Engineer: The target is the Transport-associated OB type 2 domain-containing protein from Mesorhizobium.

Target sequence: MFRSAGGLILPLPVGARPTDAAGRELVYGIRPEHIRATAQGMPGTVTLLEATGSEIFAKVDCAGEEIACLFRERLPLKQGAQIRIEVDRACAHLFDAKTGRRM

Starting nanobody, numbered sequentially along its chain: QWQLVESGGGLVQAGGSLRLSCTASGRTFSFNRMGWYRQTAGNEREWVAYISSSGSTNYADSVKGRFTISRDNAKNTVYLQMNSLKPEDTAVYYCAASDPNWSFIGAGGAPDSWGQGTPVTVSS

Here is the predicted structure of the unmutated complex.
């Protein structure tokens, strides 16, 4: 599991090798369209919304981490709403925090 | 296309302070995760501090309590206030921006845009 400084727990990306990450600070990266709203997801608060046609761009605060999400479904969201979100680990990546390189 | 331009580097005595600035030209960065990195000769760049688009900050252990990152989105500018400087802080300091089309979680960042660097020398 990946753990953020604020205590957020995320599944390791598919294909991530723990030995490549040993002793390194890491950044978890995922494109917003690969994050979905789910009942089982991590809790967060919507801090920004922009609706564009059939899509909703949202910024969600999860344990002090600002997470950009692009939802392709109708959700009755407004600023301050409570939501649960989940990452698709098949579409997630790790980056070396010191160098910024994708691993 | 945009460019990040650092300023404020120079020579300072140990214990002194400097304020670095980084201004974006050509585009706004209000949605970008921004950071400062530094590099000494023969070494990889290392992360120093980052600031999220909403203002949340994080710091490398070596600079906590001494450095403060801040941003002014109206001026398209990120700052690094460096206090209680040590000779070990001598490096070229780079401003960096992460692609706003990614959601990044954790310390540091994954920059895809870099400034040219501003040298800082801390004499003992």
């Amino acid at each position: 599991m990946f753990r953020s400084a604020g205590g957020l727990i995320l599944p390791l990306p598919v294909g991530a090798r723990p030995t490549d990450a040993a002793g390194r600070e890491l950044v978890y990266g995922i494109r917003p369209e690969h994050i979905r709203a789910t009942a089982q997801g991590m809790p967060g608060t919507v801090t920004l919304l922009e609706a564009t046609g059939s899509e909703i761009f949202a910024k969600v605060d999860c344990a002090g981490e600002e997470i950009a999400c692009l939802f392709r479904e109708r959700l009755p969201l407004k600023q301050g709403a409570q939501i649960r979100i989940e990452v698709d680990r098949a579409c997630a990546h790790l980056f070396d925090a010191k160098t910024g390189r994708r691993m | 296309q945009w460019q990040l331009v650092e300023s404020g580097g120079g020579l300072v005595q140990a214990g002194g302070s400097l304020r670095l600035s980084c201004t974006a030209s050509g585009r706004t960065f209000s949605f970008n995760r921004m950071g400062w990195y530094r590099q000494t000769a023969g070494n990889e760049r290392e992360w120093v501090a980052y600031i999220s688009s909403s203002g949340s900050t994080n710091y490398a252990d070596s600079v906590k309590g001494r450095f403060t990152i801040s941003r002014d989105n109206a001026k398209n500018t990120v700052y690094l206030q460096m206090n209680s400087l040590k000779p070990e802080d001598t490096a070229v300091y780079y401003c960096a921006a992460s692609d706003p089309n990614w959601s990044f979680i954790g310390a540091g960042g994954a920059p895809d845009s870099w400034g040219q660097g501003t040298p800082v020398t801390v004499s003992s």

Analyst: Every structure and every effect on binding discussed here is a computed prediction, not a measurement.

Engineer: What do S103N, G108L and A110G, all in the binder's CDR3, do to the starting design?

Analyst: The predicted effect is negative, so the start remains the template. There, S103 packs against target I30 and A68 and hydrogen-bonds to the backbone of each. G108 only grazes target V27 and A97, while A110 rests on target F95. The mutant has no reliable pose, and no single mutation can be blamed.

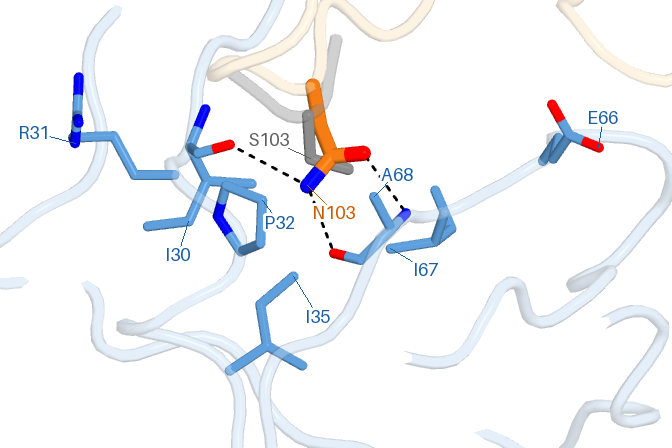
S103N near target I30 and A68, with the old side chain gray, the new one orange and target residues blue. In every panel, a dashed line is a polar contact in that particular model; the text follows the consensus of the predictions, so the two can differ.

Engineer: How about S103E with A110M?

Analyst: This design also has a negative predicted effect. It cannot be placed confidently on the target. Glutamate brings length and charge to the spot beside target I30 and A68, and methionine adds bulk by target F95, so either might be hard to accommodate.

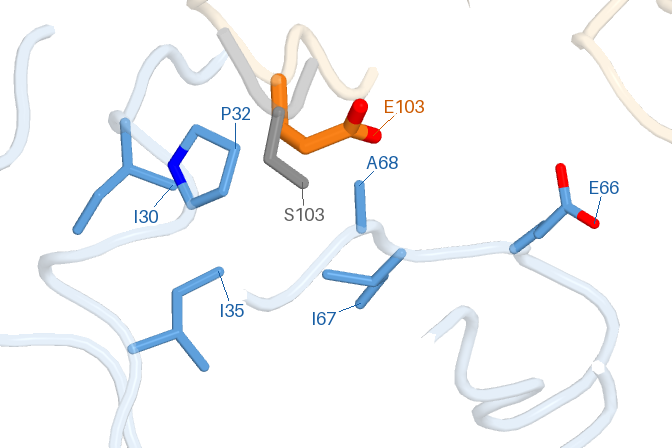
S103E beside target I30, P32 and A68.

Engineer: And S103T together with S54R in CDR2?

Analyst: The predicted effect is neutral, and the template stays. Threonine retains a hydroxyl and both hydrogen bonds of S103, while its packing moves from target A68 to I67. R54 lies against target E66, where serine makes a hydrogen bond. Elsewhere, binder S53 loses its bond to target K59, and I105 stops packing against target L10 and Y28.

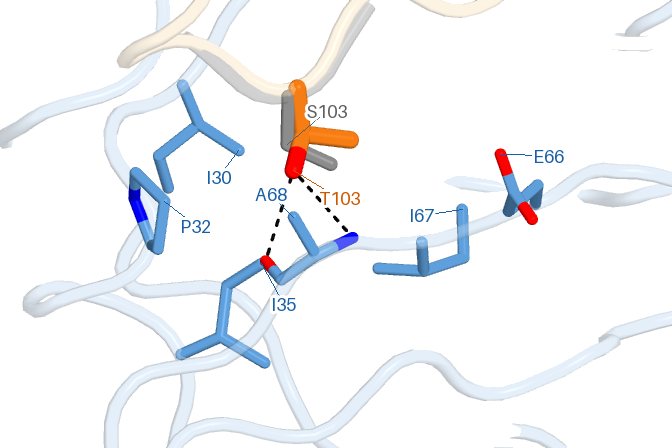
S103T with target I30, I67 and A68.

Engineer: What happens with G109P alone, in CDR3?

Analyst: The predicted effect is positive, and this design becomes the template. Glycine only brushes the target, whereas proline settles against A97 in a target loop. Binder F31 gains packing with target F57 and K59, and framework Y37 bonds to the backbone of target K98, although the S54 bond to target E66 and the A110 contact with target F95 go. Proline restricts the backbone, which may favor this seating.

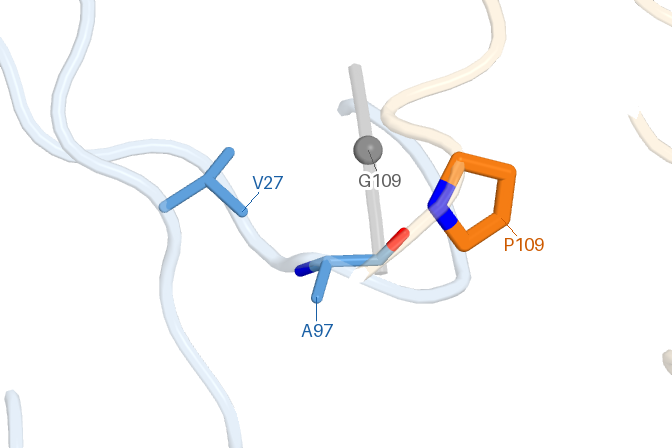
G109P next to target V27 and A97.

Engineer: From there, what do S54K and P109Q give?

Analyst: A strongly negative predicted effect. Glutamine gives up the packing on target A97 and only skims V27 and G100, and the contacts just gained by binder F31 and Y37 disappear. K54 does lean on target E66. Losing the proline is a plausible cause, but the lysine may contribute.

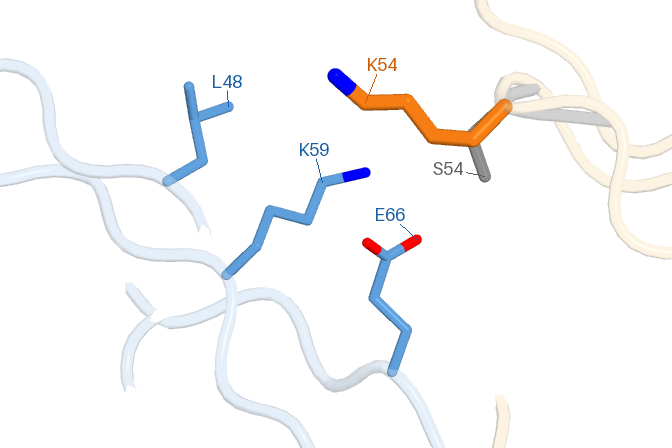
S54K near target L48, K59 and E66, with the old binder laid onto the new pose.

Engineer: What about S54Y, S103L and I105L?

Analyst: The predicted effect is strongly negative. No dependable pose emerges. In the template, S54 hardly meets target E66, but I105 nestles among target L10, Y28, E65 and I67 and pairs its backbone with Y28. Leucine branches differently there, and at 103 it replaces a small polar side chain. Either could disturb the fit along the target's strands, and the tyrosine's share is unknown.

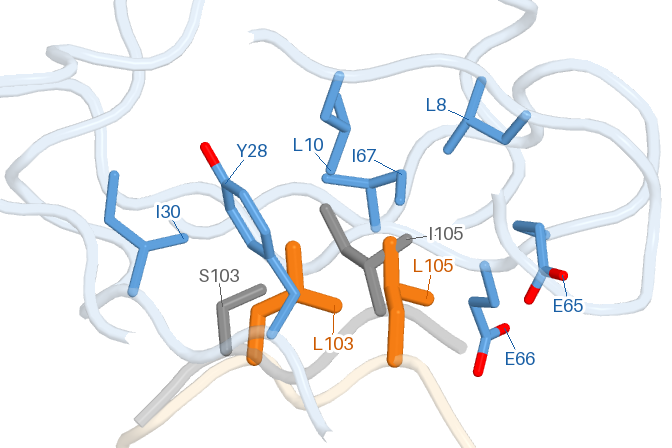
I105L and S103L among target L10, Y28, I30 and I67.

Engineer: Suppose CDR3 takes S103D, F104Y and G106Y.

Analyst: That is strongly negative in the prediction too. The template's F104 covers target V27, G29 and F95, and the backbone of G106 bonds to target E65. The mutations add a charge, a hydroxyl and a large ring to this short stretch, but without a trustworthy pose, crowding is only a guess.

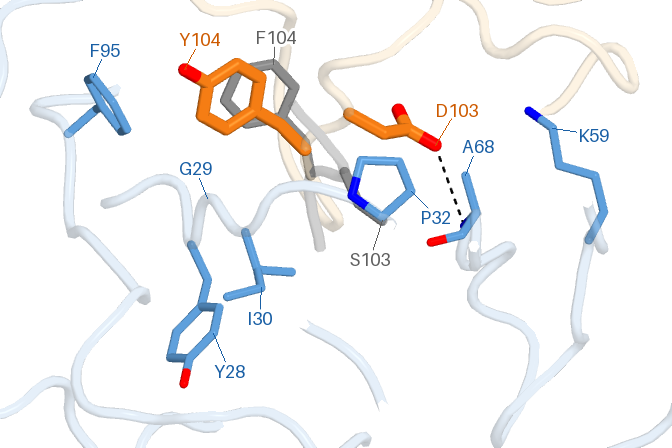
S103D and F104Y near target G29, I30, A68 and F95.

Engineer: How does F31Y in CDR1 fare with W102I in CDR3?

Analyst: The predicted effect is positive, and both mutations enter the template. Y31 keeps the packing on target F57 and K59 but drops L48. I102 holds on to target G29, I30 and F95, without tryptophan's reach to target R31, H93 and R102. Binder S53 also loses its bond to target E66. These losses do not explain the gain, and neither mutation can be credited alone.

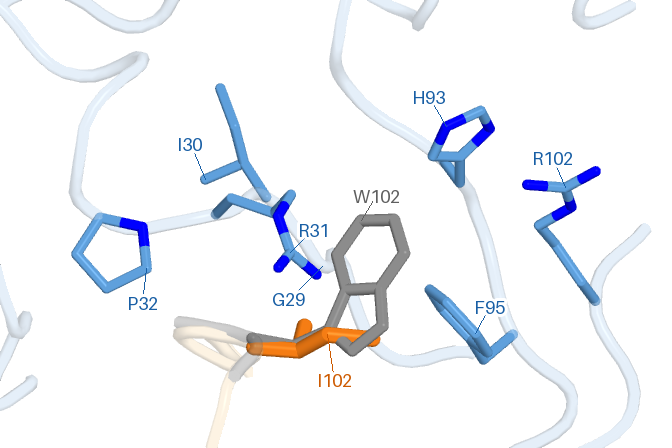
W102I with target G29, I30, R31, H93 and F95.

Engineer: What if P109G puts the glycine back?

Analyst: The prediction shows a large negative effect. Packing on target A97 vanishes, along with three other binder contacts: Y31 with target F57, Y37 with target K98, and I102 with target F95. In this template, proline appears to support contacts well beyond its own.

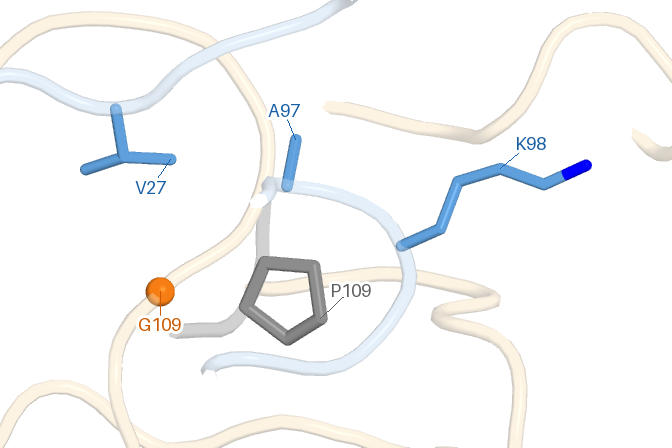
P109G beside target V27, A97 and K98.

Engineer: And F104L by itself?

Analyst: Its predicted effect is neutral, so it is not carried forward. Leucine still meets target V27 but falls short of G29 and F95. Binder I102 also leaves target F95, while A110 picks up target V27. The aromatic ring seems dispensable when a hydrophobic side chain remains.

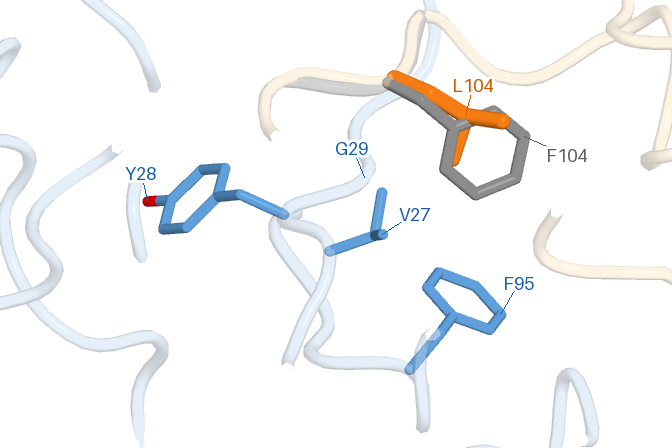
F104L near target V27, G29 and F95.

Engineer: What comes of pairing A107R with P109G in CDR3?

Analyst: The predicted effect is negative. Alanine at 107 scarcely reaches the target, whereas arginine forms a salt bridge with E25 in a target loop. Framework E44, E46 and W47 gain contacts with target K98 and T99, but the proline's packing on target A97 is gone and Y31 leaves target F57 and K59. The setback is smaller than with P109G alone, suggesting that arginine helps.

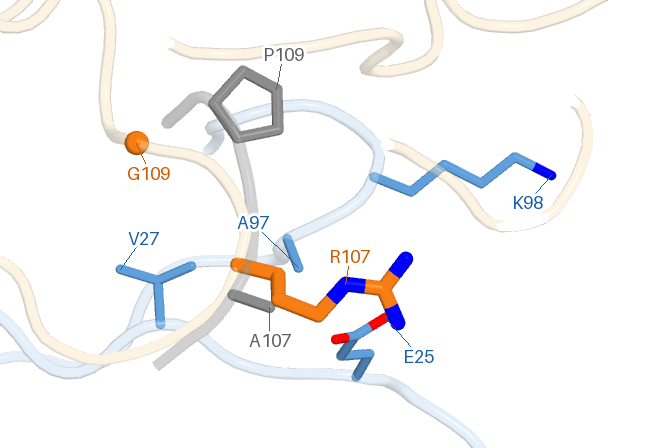
A107R and P109G with target E25, V27 and A97.

Engineer: And F104L with P109G?

Analyst: Here the predicted effect is strongly negative. L104 packs only against target V27, and G109 lets go of target A97. Binder Y31 loses target F57 and K59, and Y37 loses its bond to target K98, though E46 and W47 now engage that lysine. Leucine by itself does not appear to offset removing the proline.

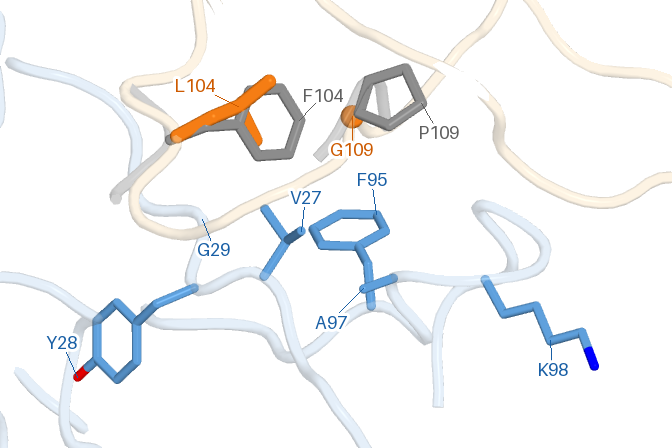
F104L and P109G around target V27, F95 and A97.

Engineer: Back in CDR1, what does Y31R do?

Analyst: It has a negative predicted effect. The arginine forms a salt bridge with target E50 and keeps F57, but no longer packs against K59, whose like charge may be unwelcome. Binder W47, I102 and A110 also lose contacts with target K98, F95 and A97, respectively. A new salt bridge need not improve the interface as a whole.

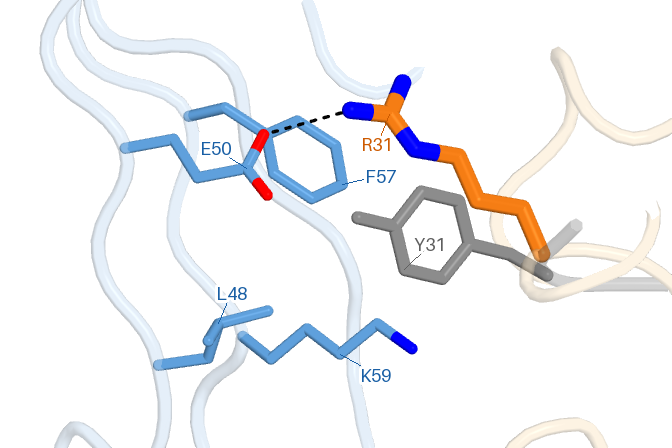
Y31R among target E50, F57 and K59.

Engineer: How about N101D and I105L in CDR3?

Analyst: The effect is predicted to be strongly negative. No pose is convincing. In the template, N101 sits at the fringe, by target R31 and P32, while I105 is surrounded by target strand residues. Both designs containing I105L fare badly, which hints that isoleucine's shape matters, although neither isolates it.

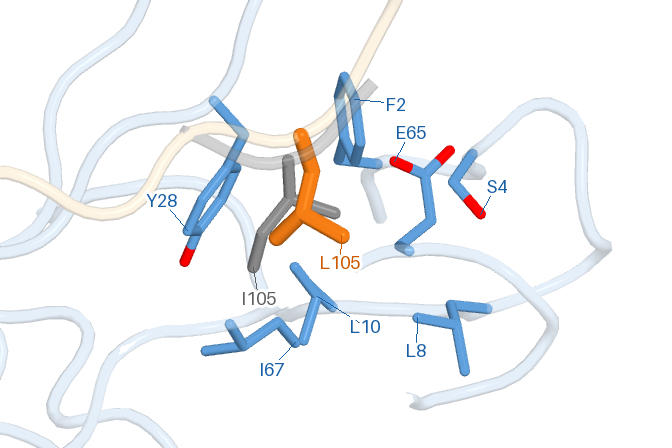
I105L with target L10, Y28, E65 and I67.

Engineer: What about N101E with I102H?

Analyst: Again the predicted effect is strongly negative. E101 makes a salt bridge with target R31, and H102 lies against target I30 and R31, abandoning G29 and F95. The binder shifts, taking Y31 off target F57 and K59 and bringing framework E44 to target R101. The more polar histidine may suit isoleucine's hydrophobic site poorly, though the glutamate could also drive the shift.

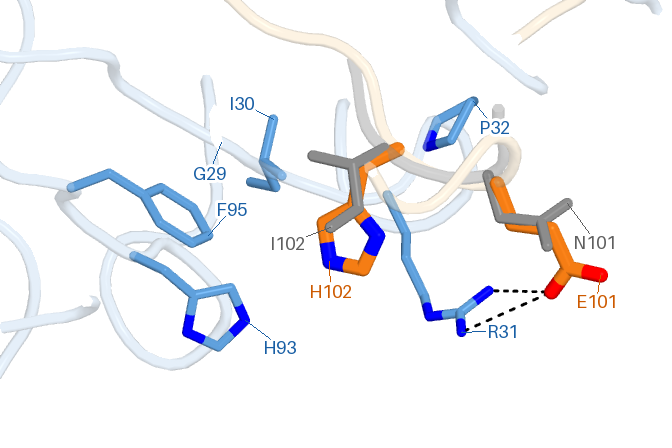
I102H and N101E near target I30, R31 and F95.

Engineer: What do F104L, A107R and P109G do together?

Analyst: Their predicted effect is positive, making this design the template. L104 rests on target V27, R107 forms the salt bridge with target E25, and G109 makes only glancing contact. Framework E44 gains target T99, and E46 and W47 gain target K98. In exchange, binder Y37 and A110 lose hydrogen bonds to that loop, and Y31 leaves target K59.

Neither F104L nor A107R fully offsets P109G alone, so the benefit seems to depend on the combination. Binder Y31 keeps target F57 here, unlike in those pairs, but the contacts are otherwise too similar to explain the reversal.

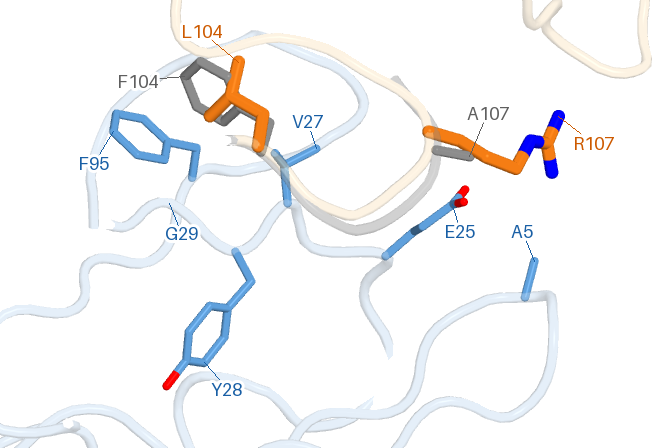
F104L and A107R beside target E25, V27 and F95.

Engineer: On that template, what does S103F do?

Analyst: The predicted effect is large and negative. The backbone bond with target I30 survives, but the hydrogen bond to target A68 goes, and the ring lies against E66, I67 and A68. Nearby, binder I105 loses packing with target Y28 and E65, and S54 loses its bond to target E66. As a single mutation, this is the clearest sign that 103 favors a small side chain with a hydroxyl.

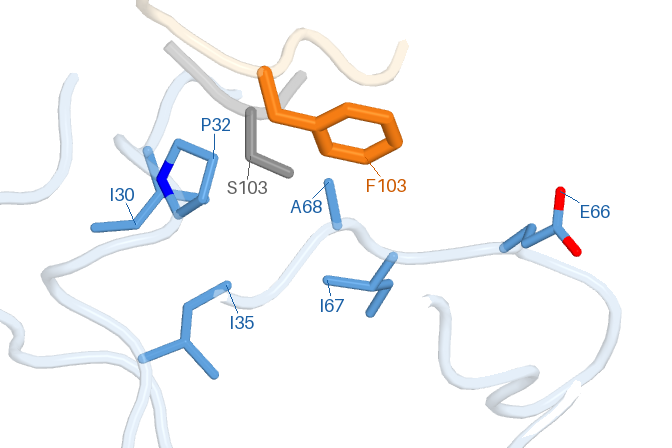
S103F with target I30, E66, I67 and A68.

Engineer: And I102A with G109T?

Analyst: The pair is strongly negative in the prediction. Alanine loses isoleucine's packing on target G29, I30 and F95, and T109 finds no lasting partner. Binder S54 loses its bond to target E66 and I105 its packing on target Y28, while D99 gains a salt bridge with target R31. Alanine probably leaves its site underfilled, though threonine may also alter the loop.

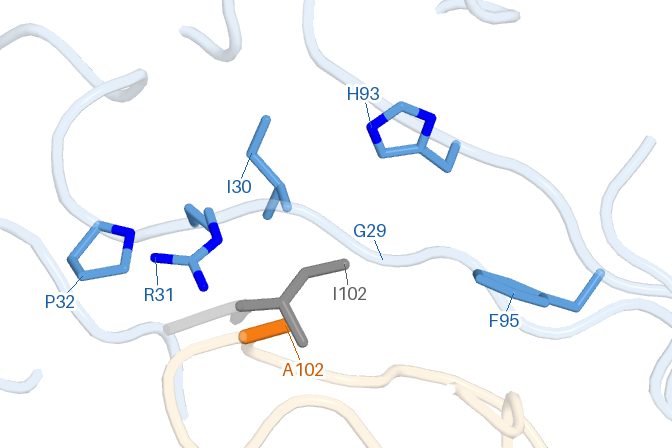
I102A near target G29, I30, R31 and F95.

Engineer: Which design comes out best overall?

Analyst: The one carrying F31Y, W102I, F104L and A107R, with glycine at 109 as in the start. It is predicted to be far better than the starting design, and its modelled interface is moderately confident.

Its sequence: QWQLVESGGGLVQAGGSLRLSCTASGRTFSYNRMGWYRQTAGNEREWVAYISSSGSTNYADSVKGRFTISRDNAKNTVYLQMNSLKPEDTAVYYCAASDPNISLIGRGGAPDSWGQGTPVTVSS

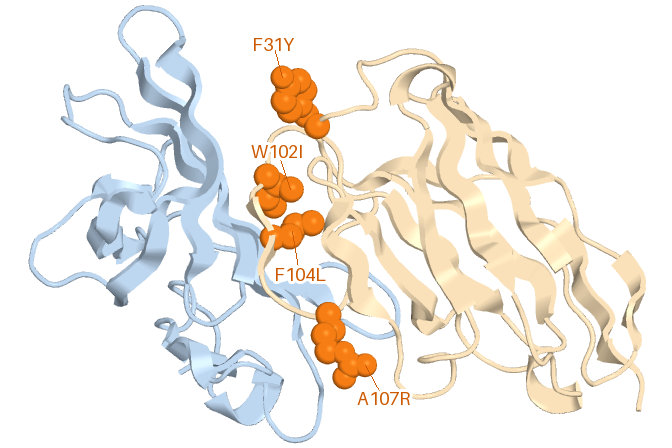
The whole final complex, with the target pale blue, the binder pale orange and the side chains that differ from the start as orange spheres.

Engineer: So what does this target want from a binder?

Analyst: The predictions favor a CDR3 that pairs its backbone with a target strand, through binder 103 to target I30 and binder 105 to target Y28. They favor a substantial hydrophobic residue such as isoleucine at 102, serine or perhaps threonine at 103, leucine or phenylalanine at 104, and isoleucine at 105, followed by G106 bonding to target E65. At 109, proline is preferred over glycine unless L104 and R107 are both present, with the arginine reaching target E25.

Around this core, the best design has tyrosine at 31, S53 and S54 bonding to target K59 and E66, and framework Y37, E44, E46 and W47 against the target loop from K98 to R101.

The predictions argue against bulk at binder 103 and arginine at 31. With less certainty, because other mutations accompany them, they also disfavor an acidic residue at 103, alanine or histidine at 102, and leucine at 105.